The target is a DUF2911 domain-containing protein from Bacteroidota.

Target sequence: MSPHTSTMAMVGDAHIHFDYSSPGVRNRIVFGGLLPYDAVWQAGAHNATWMETNKDLTIDGKVLNAGKYGFFVIPNQEEWTIIFNTNWDQHGKDEYDENNDVLRFKVAPKISEEIKEHLEYKVTKVNNTSGTISLSWEKVIVEFPFEVN

Starting minibinder sequence: SKELREALENQEEDYEIIKGMPLDQEKLRVVVKNQIRQLEKIPSEEVAQKFIEKYRELLEEIEESDDYDAAKEKFDRITEELIEELREEVANQ

All structures and binding outcomes here are computed predictions; none was measured.

The first mutant makes E16D, I18V and P43A in the starting binder, our initial reference. E16 rests against target H46 and I18 against target L34, while P43 has no steady partner. Predicted affinity is lower. D16 hydrogen-bonds to target H46 and H91, but V18 hardly reaches L34, so lost hydrophobic packing may outweigh the new bonds.

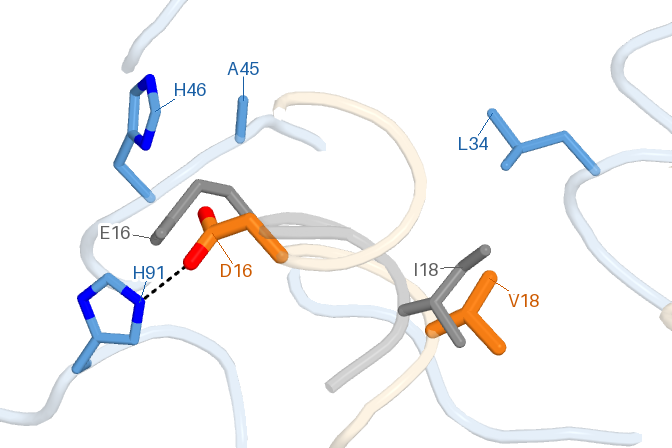
E16D and I18V, with old side chains gray, new ones orange, and target L34, H46 and H91 blue. Only one of the repeated predictions is pictured each time, with dashes for its possible hydrogen bonds; some don't hold up in repeat predictions, and the text doesn't count them.

K27V and K41A replace two binder lysines: K27 lies against target P36, D38 and A39, and K41 hydrogen-bonds to the backbone of target N27. The modelled interaction gets weaker. The binder shifts, V27 touches only target G33 and P36, and A41 loses contact. Both replacements seem too short to reach all the old partners.

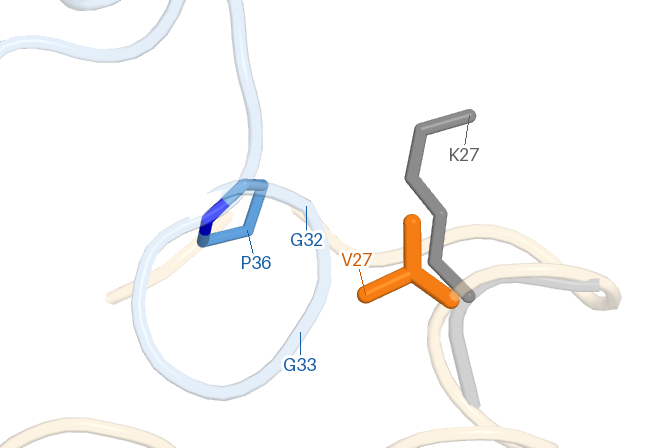
K27V near target G33 and P36, with the old binder laid onto the new pose.

Next come E13D, L23I and Q38A. E13 hydrogen-bonds to target S2, touches P23 and forms a salt bridge with R26; binder L23 meets target P36, and Q38 grazes target R28. Predicted affinity is much lower. D13 keeps the salt bridge but trades S2 and P23 for target M1, I23 leaves P36, and A38 makes no contact. Keeping the charge at 13 may not suffice, though all three edits could contribute.

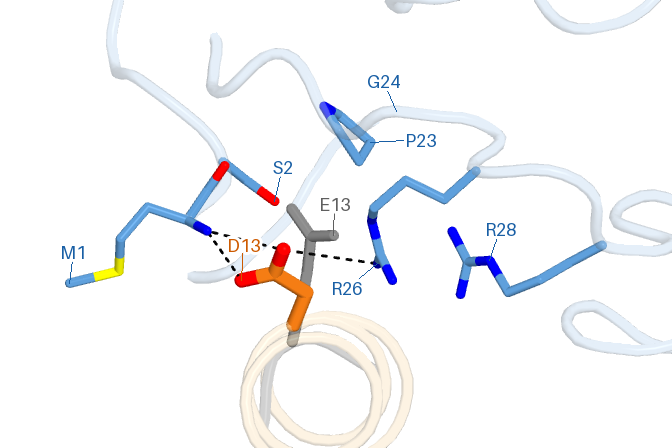
E13D among target M1, S2, P23 and R26.

M21I changes a binder loop residue lying on target L35 and W41, while K27S shortens the lysine spanning target P36, D38 and A39. The modelled interaction weakens. I21 keeps both partners, but S27 retains only P36, and binder R37 leaves target I29. Lost reach at 27 is again a plausible cause.

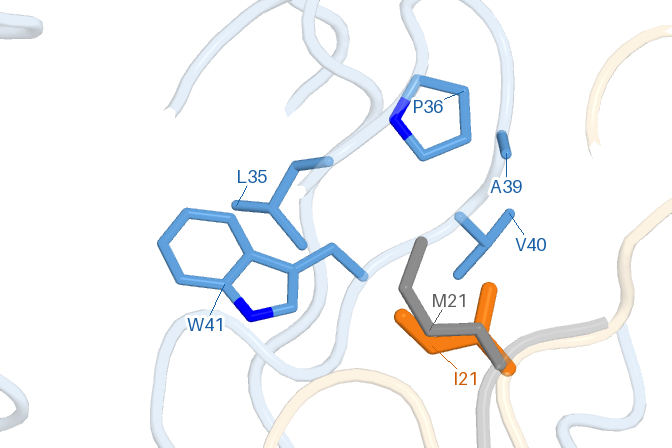
M21I beside target L35 and W41.

E13D and E16R alter the first-helix glutamates facing target S2, P23 and R26, and target H46, respectively. The result is lower predicted affinity. R16 still touches H46, whereas D13 again gives up S2 and P23, suggesting that glutamate's extra methylene matters there.

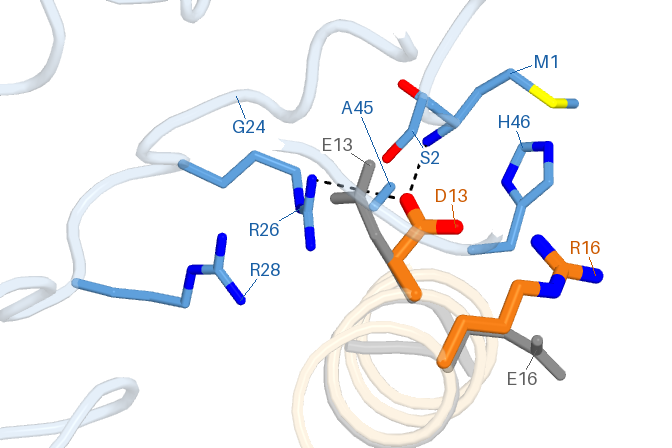
E13D and E16R near target S2, R26 and H46.

E16D, at the contact with target H46, is now paired with Q38E, where glutamine skims target R28. The modelled interaction gets stronger, and this mutant becomes the reference. D16 hydrogen-bonds to target H91 and to both the side chain and backbone of H46, while E38 settles against the oppositely charged R28. Either could offset the loss of binder E13's salt bridge. The earlier setback with E16D probably involved its companion edits.

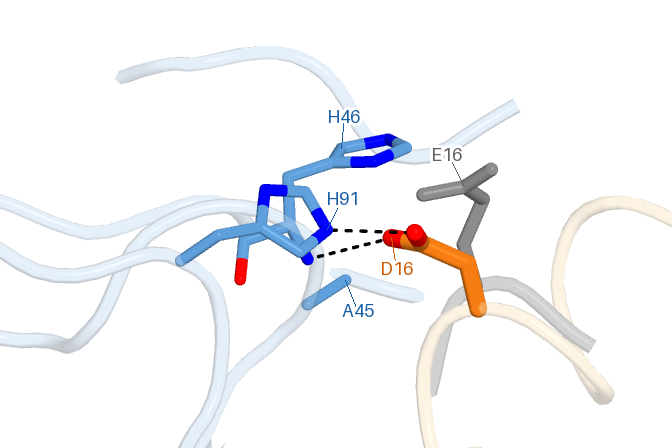
E16D with target A45, H46 and H91.

E3A, D24N and S44G change binder residues with no lasting target contact. Predicted affinity is essentially unchanged, and the reference stays. The replacements also find no partner, which probably explains the indifference.

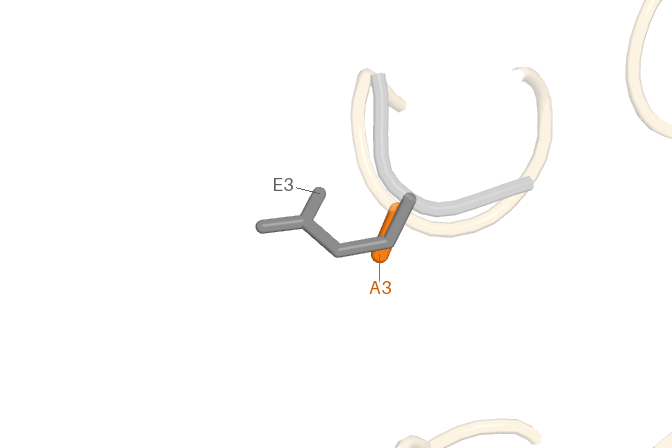
E3A, with no target residue near enough to draw.

K27G, V31T and N34Q all fall on the binder's second helix, where K27 touches target P36, D38 and A39, V31 touches P36, and N34 touches target G33. The modelled interaction is far weaker. The mutant cannot be placed reliably, so its contacts are unknown. Glycine removes a side chain and tends to loosen helices, while threonine adds polarity at a nonpolar contact; either might contribute.

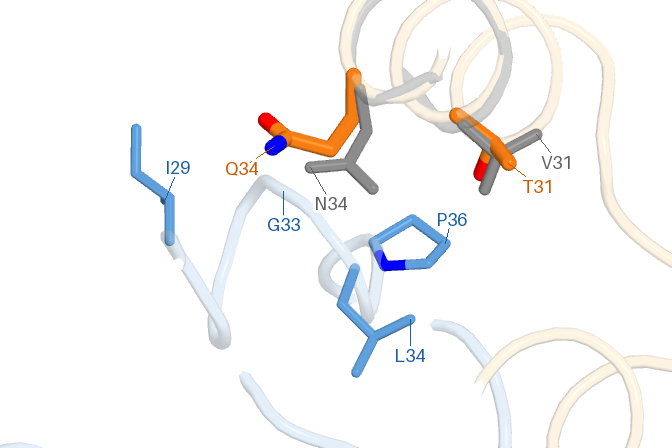
N34Q and V31T near target G33 and P36, with the mutant laid onto the reference pose.

E9K reverses a charge that just brushes target M1, and I18M replaces the isoleucine on target L34. Predicted affinity falls sharply. Yet K9 lies against M1 and M18 still meets L34, so the contacts do not explain the drop.

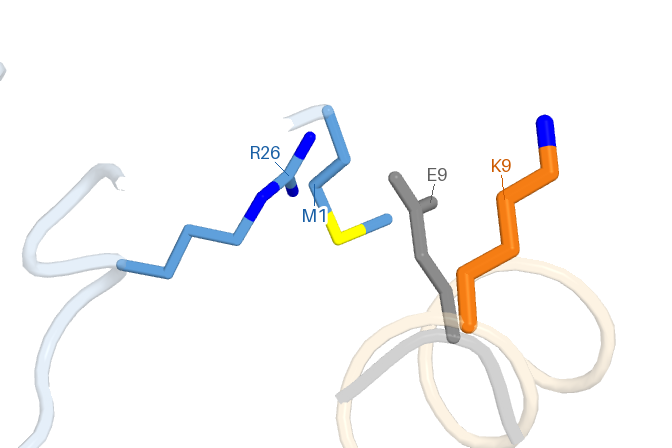
E9K beside target M1 and R26.

The next mutant carries D14S, G20N and E73A. D14 forms a salt bridge with target R28 and touches L34; the other two have no steady partners. Predicted affinity is higher, and all three edits join the reference. S14 hydrogen-bonds to R28, N20 reaches target K93 and the G92 backbone, and binder E13 regains its salt bridge with target R26. The gain may come from the new loop contact, a better seated E13, or both.

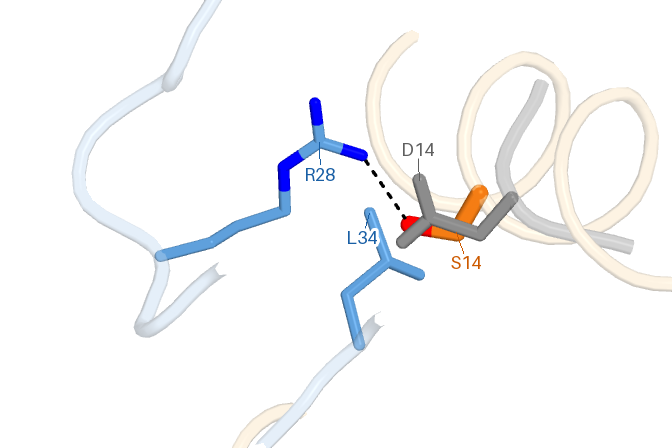
D14S next to target R28 and L34.

D16S, K27Q and E89A follow. D16 hydrogen-bonds to target H46, K27 lies along target P36, D38 and A39, and E89 has no partner. The modelled interaction strengthens, making this the new reference. S16 bonds backbone to backbone with H46, Q27 hydrogen-bonds to the backbones of target Y37 and D38, and binder I17 gains target L35 and Q42. Glutamine may suit this loop by offering reach and an amide, which valine, serine and glycine lack, though its effect is not isolated.

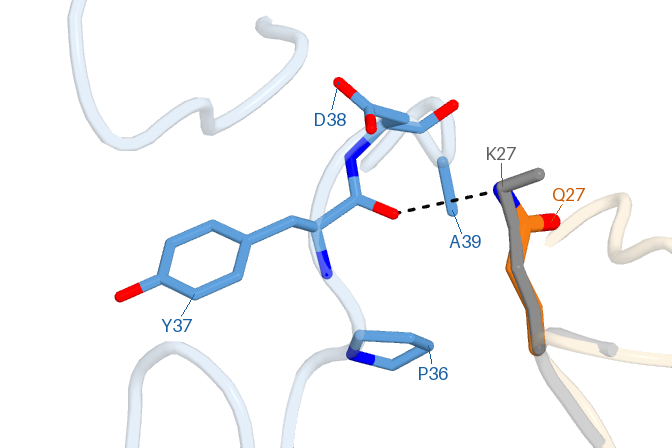
K27Q along target P36, Y37, D38 and A39.

E12A, I17L and R37L alter residues resting on target M1, on target P23, L35 and A45, and on target I29, respectively. Much lower predicted affinity follows. A12 and L37 lose contact, while L17 exchanges L35 for target L34 and W137 and drops the backbone bond to Q42. Binder E13 also loses its bond to the target S2 backbone, so several losses probably add up.

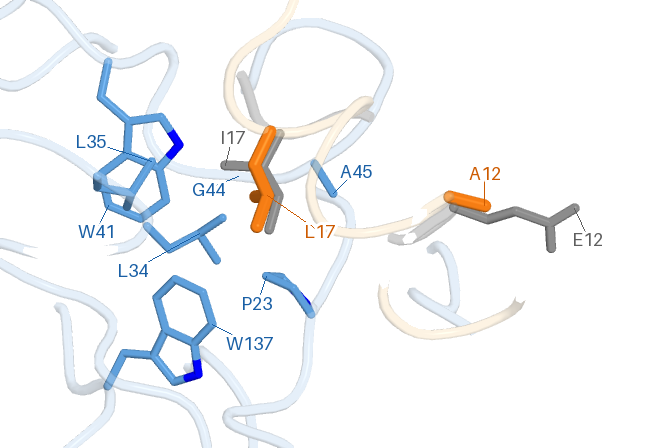
I17L and E12A, with target P23, L34, L35, A45 and W137.

Consider E13A, S16F and E38M. E13 now engages target M1, S2, P23, G24, R26 and R28; S16 holds target H46, and E38 only grazes R28. The modelled interaction gets much weaker, and no dependable bound arrangement emerges. Alanine cannot supply glutamate's polar network, and phenylalanine may crowd H46.

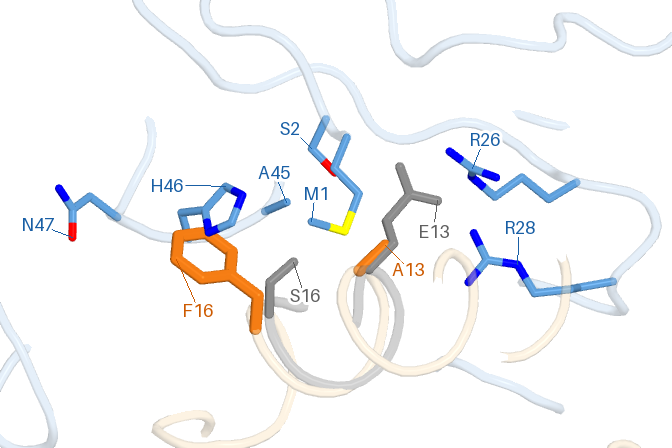
E13A and S16F near target S2, R26 and H46, with the mutant laid onto the reference pose.

M21H, V30I and V31A change the methionine on target L35, A39 and W41 and both valines on target P36. Predicted affinity is far lower. H21 hydrogen-bonds to target K93 but leaves L35 and W41, I30 moves to target G33, and A31 loses contact. New polar bonds apparently cannot replace this nonpolar packing.

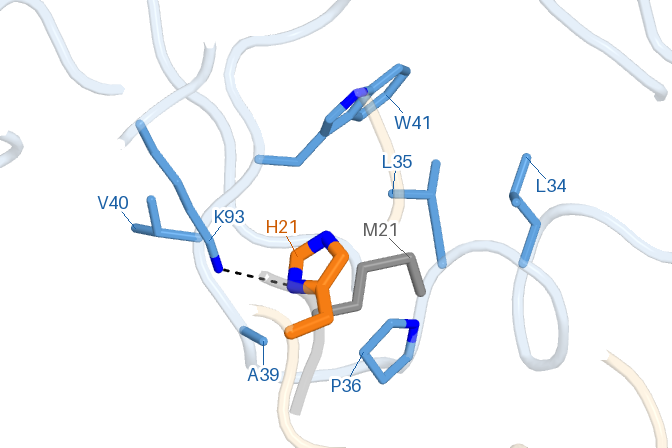
M21H near target L35, W41 and K93, with the old binder laid onto the new pose.

S14D and A89E restore starting residues, alongside I18V. S14 hydrogen-bonds to target R28, I18 rests on target L34, and A89 has no partner. This weakens the modelled interaction. D14 forms salt bridges with target R26 and R28, but binder E9 loses its own to R26, and E89 stays out of contact. V18 once more falls nearly short of L34, a likely cost.

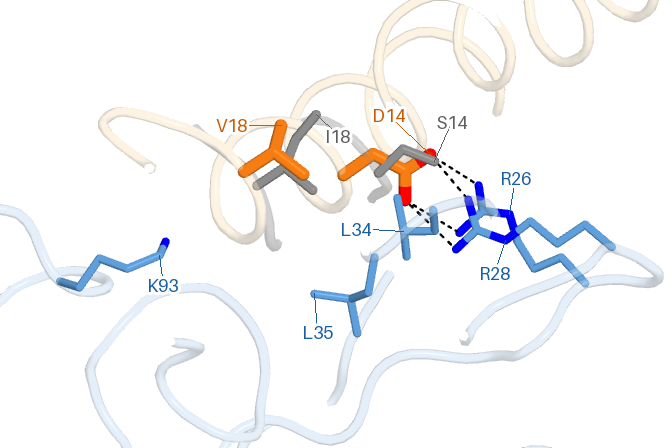
S14D and I18V with target R26, R28 and L34.

In the mutant combining E9K, S16T and L23M, the edits affect a salt bridge to target R26, a backbone bond to target H46, and faint contact with target P36 and A39, respectively. Predicted affinity comes out lower. K9 puts positive charge near R26, T16 loses the backbone bond, and M23 remains peripheral. Repulsion may also explain why binder E13 loses its bonds to the target backbone.

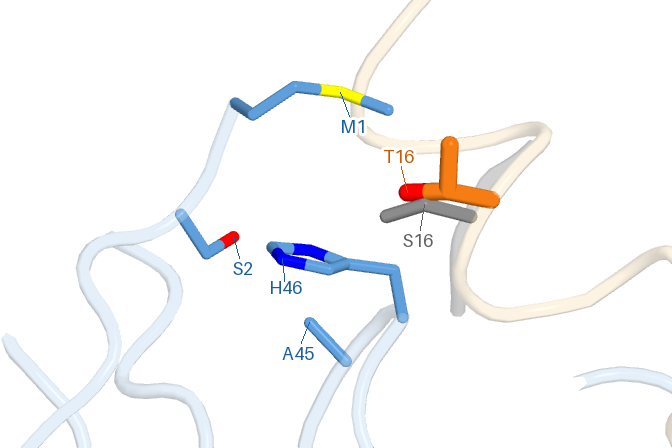
S16T near target A45 and H46.

S14W, P22F and K41H put aromatic rings where the binder meets target R28, V40 and the N27 backbone, respectively. The modelled interaction becomes far weaker. F22 adds contacts with target E95 and Y96, but W14 abandons R28 for target L34, binder I18 loses L34, and H41 detaches. Tryptophan may displace useful packing.

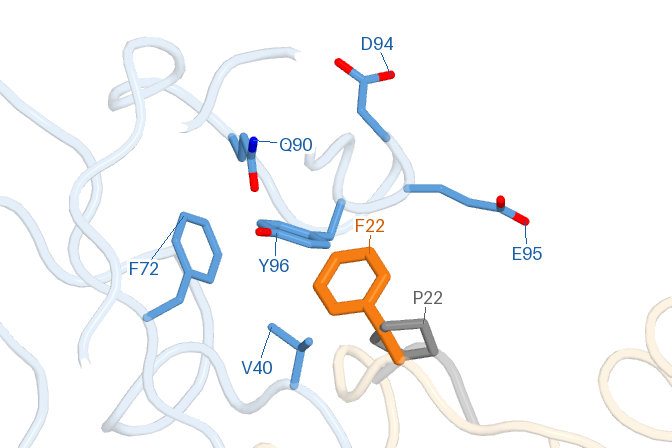
P22F among target V40, E95 and Y96.

E13T and E38D shorten two glutamates: E13, which links the target's N-terminus to its P23–R28 loop, and E38, which skims target R28. Predicted affinity drops steeply. D38 touches R28, but T13 retains only a hydrogen bond to target S2. Losing that network is the likeliest cause, consistent with the other replacements of E13.

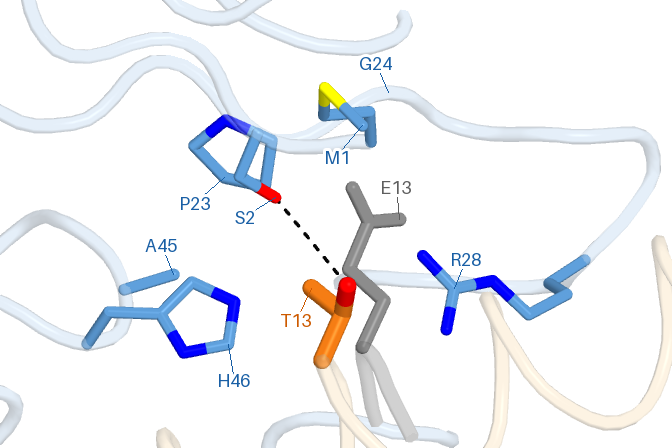
E13T with target S2, P23, G24 and R28.

The best design is therefore the reference established by D16S, K27Q and E89A. Relative to the start it carries D14S, E16S, G20N, K27Q, Q38E, E73A and E89A, and its predicted affinity is much higher.

Final sequence: SKELREALENQEESYSIIKNMPLDQEQLRVVVKNQIRELEKIPSEEVAQKFIEKYRELLEEIEESDDYDAAKAKFDRITEELIEELREAVANQ

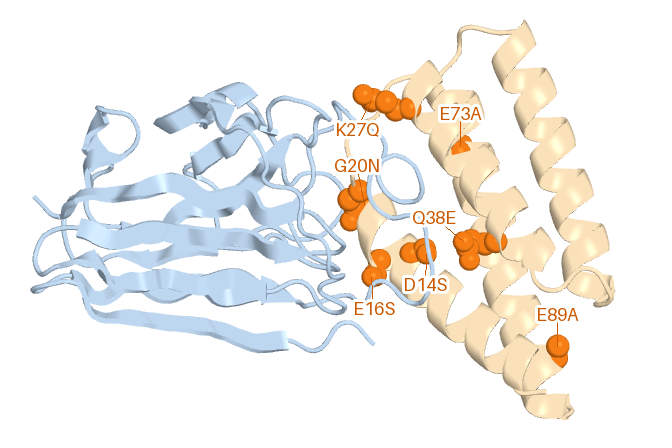
The final complex, with the target pale blue, the binder pale orange and side chains that differ from the start as orange spheres.

The predictions favor a binder that meets this target's loops with backbone-directed hydrogen bonds and closely fitted nonpolar side chains, although grouped edits leave individual contributions uncertain. On the first helix, they favor glutamate at 13 to reach target S2, G24, R26 and R28, an acid at 9 and asparagine at 10 near target R26, and small polar residues at 14 and 16. Amides at binder positions 20 and 27, and lysine at 41, reach the target backbone.

For packing, they favor binder I17, I18 and M21 against target P23, L34, L35 and W41, with binder V30 and V31 on target P36. Mutants that shorten 13, put lysine at 9, place bulky rings at 14 or 16, trim 18, 27 or 31, or make 21 polar all have lower predicted affinity, so these are the changes to avoid.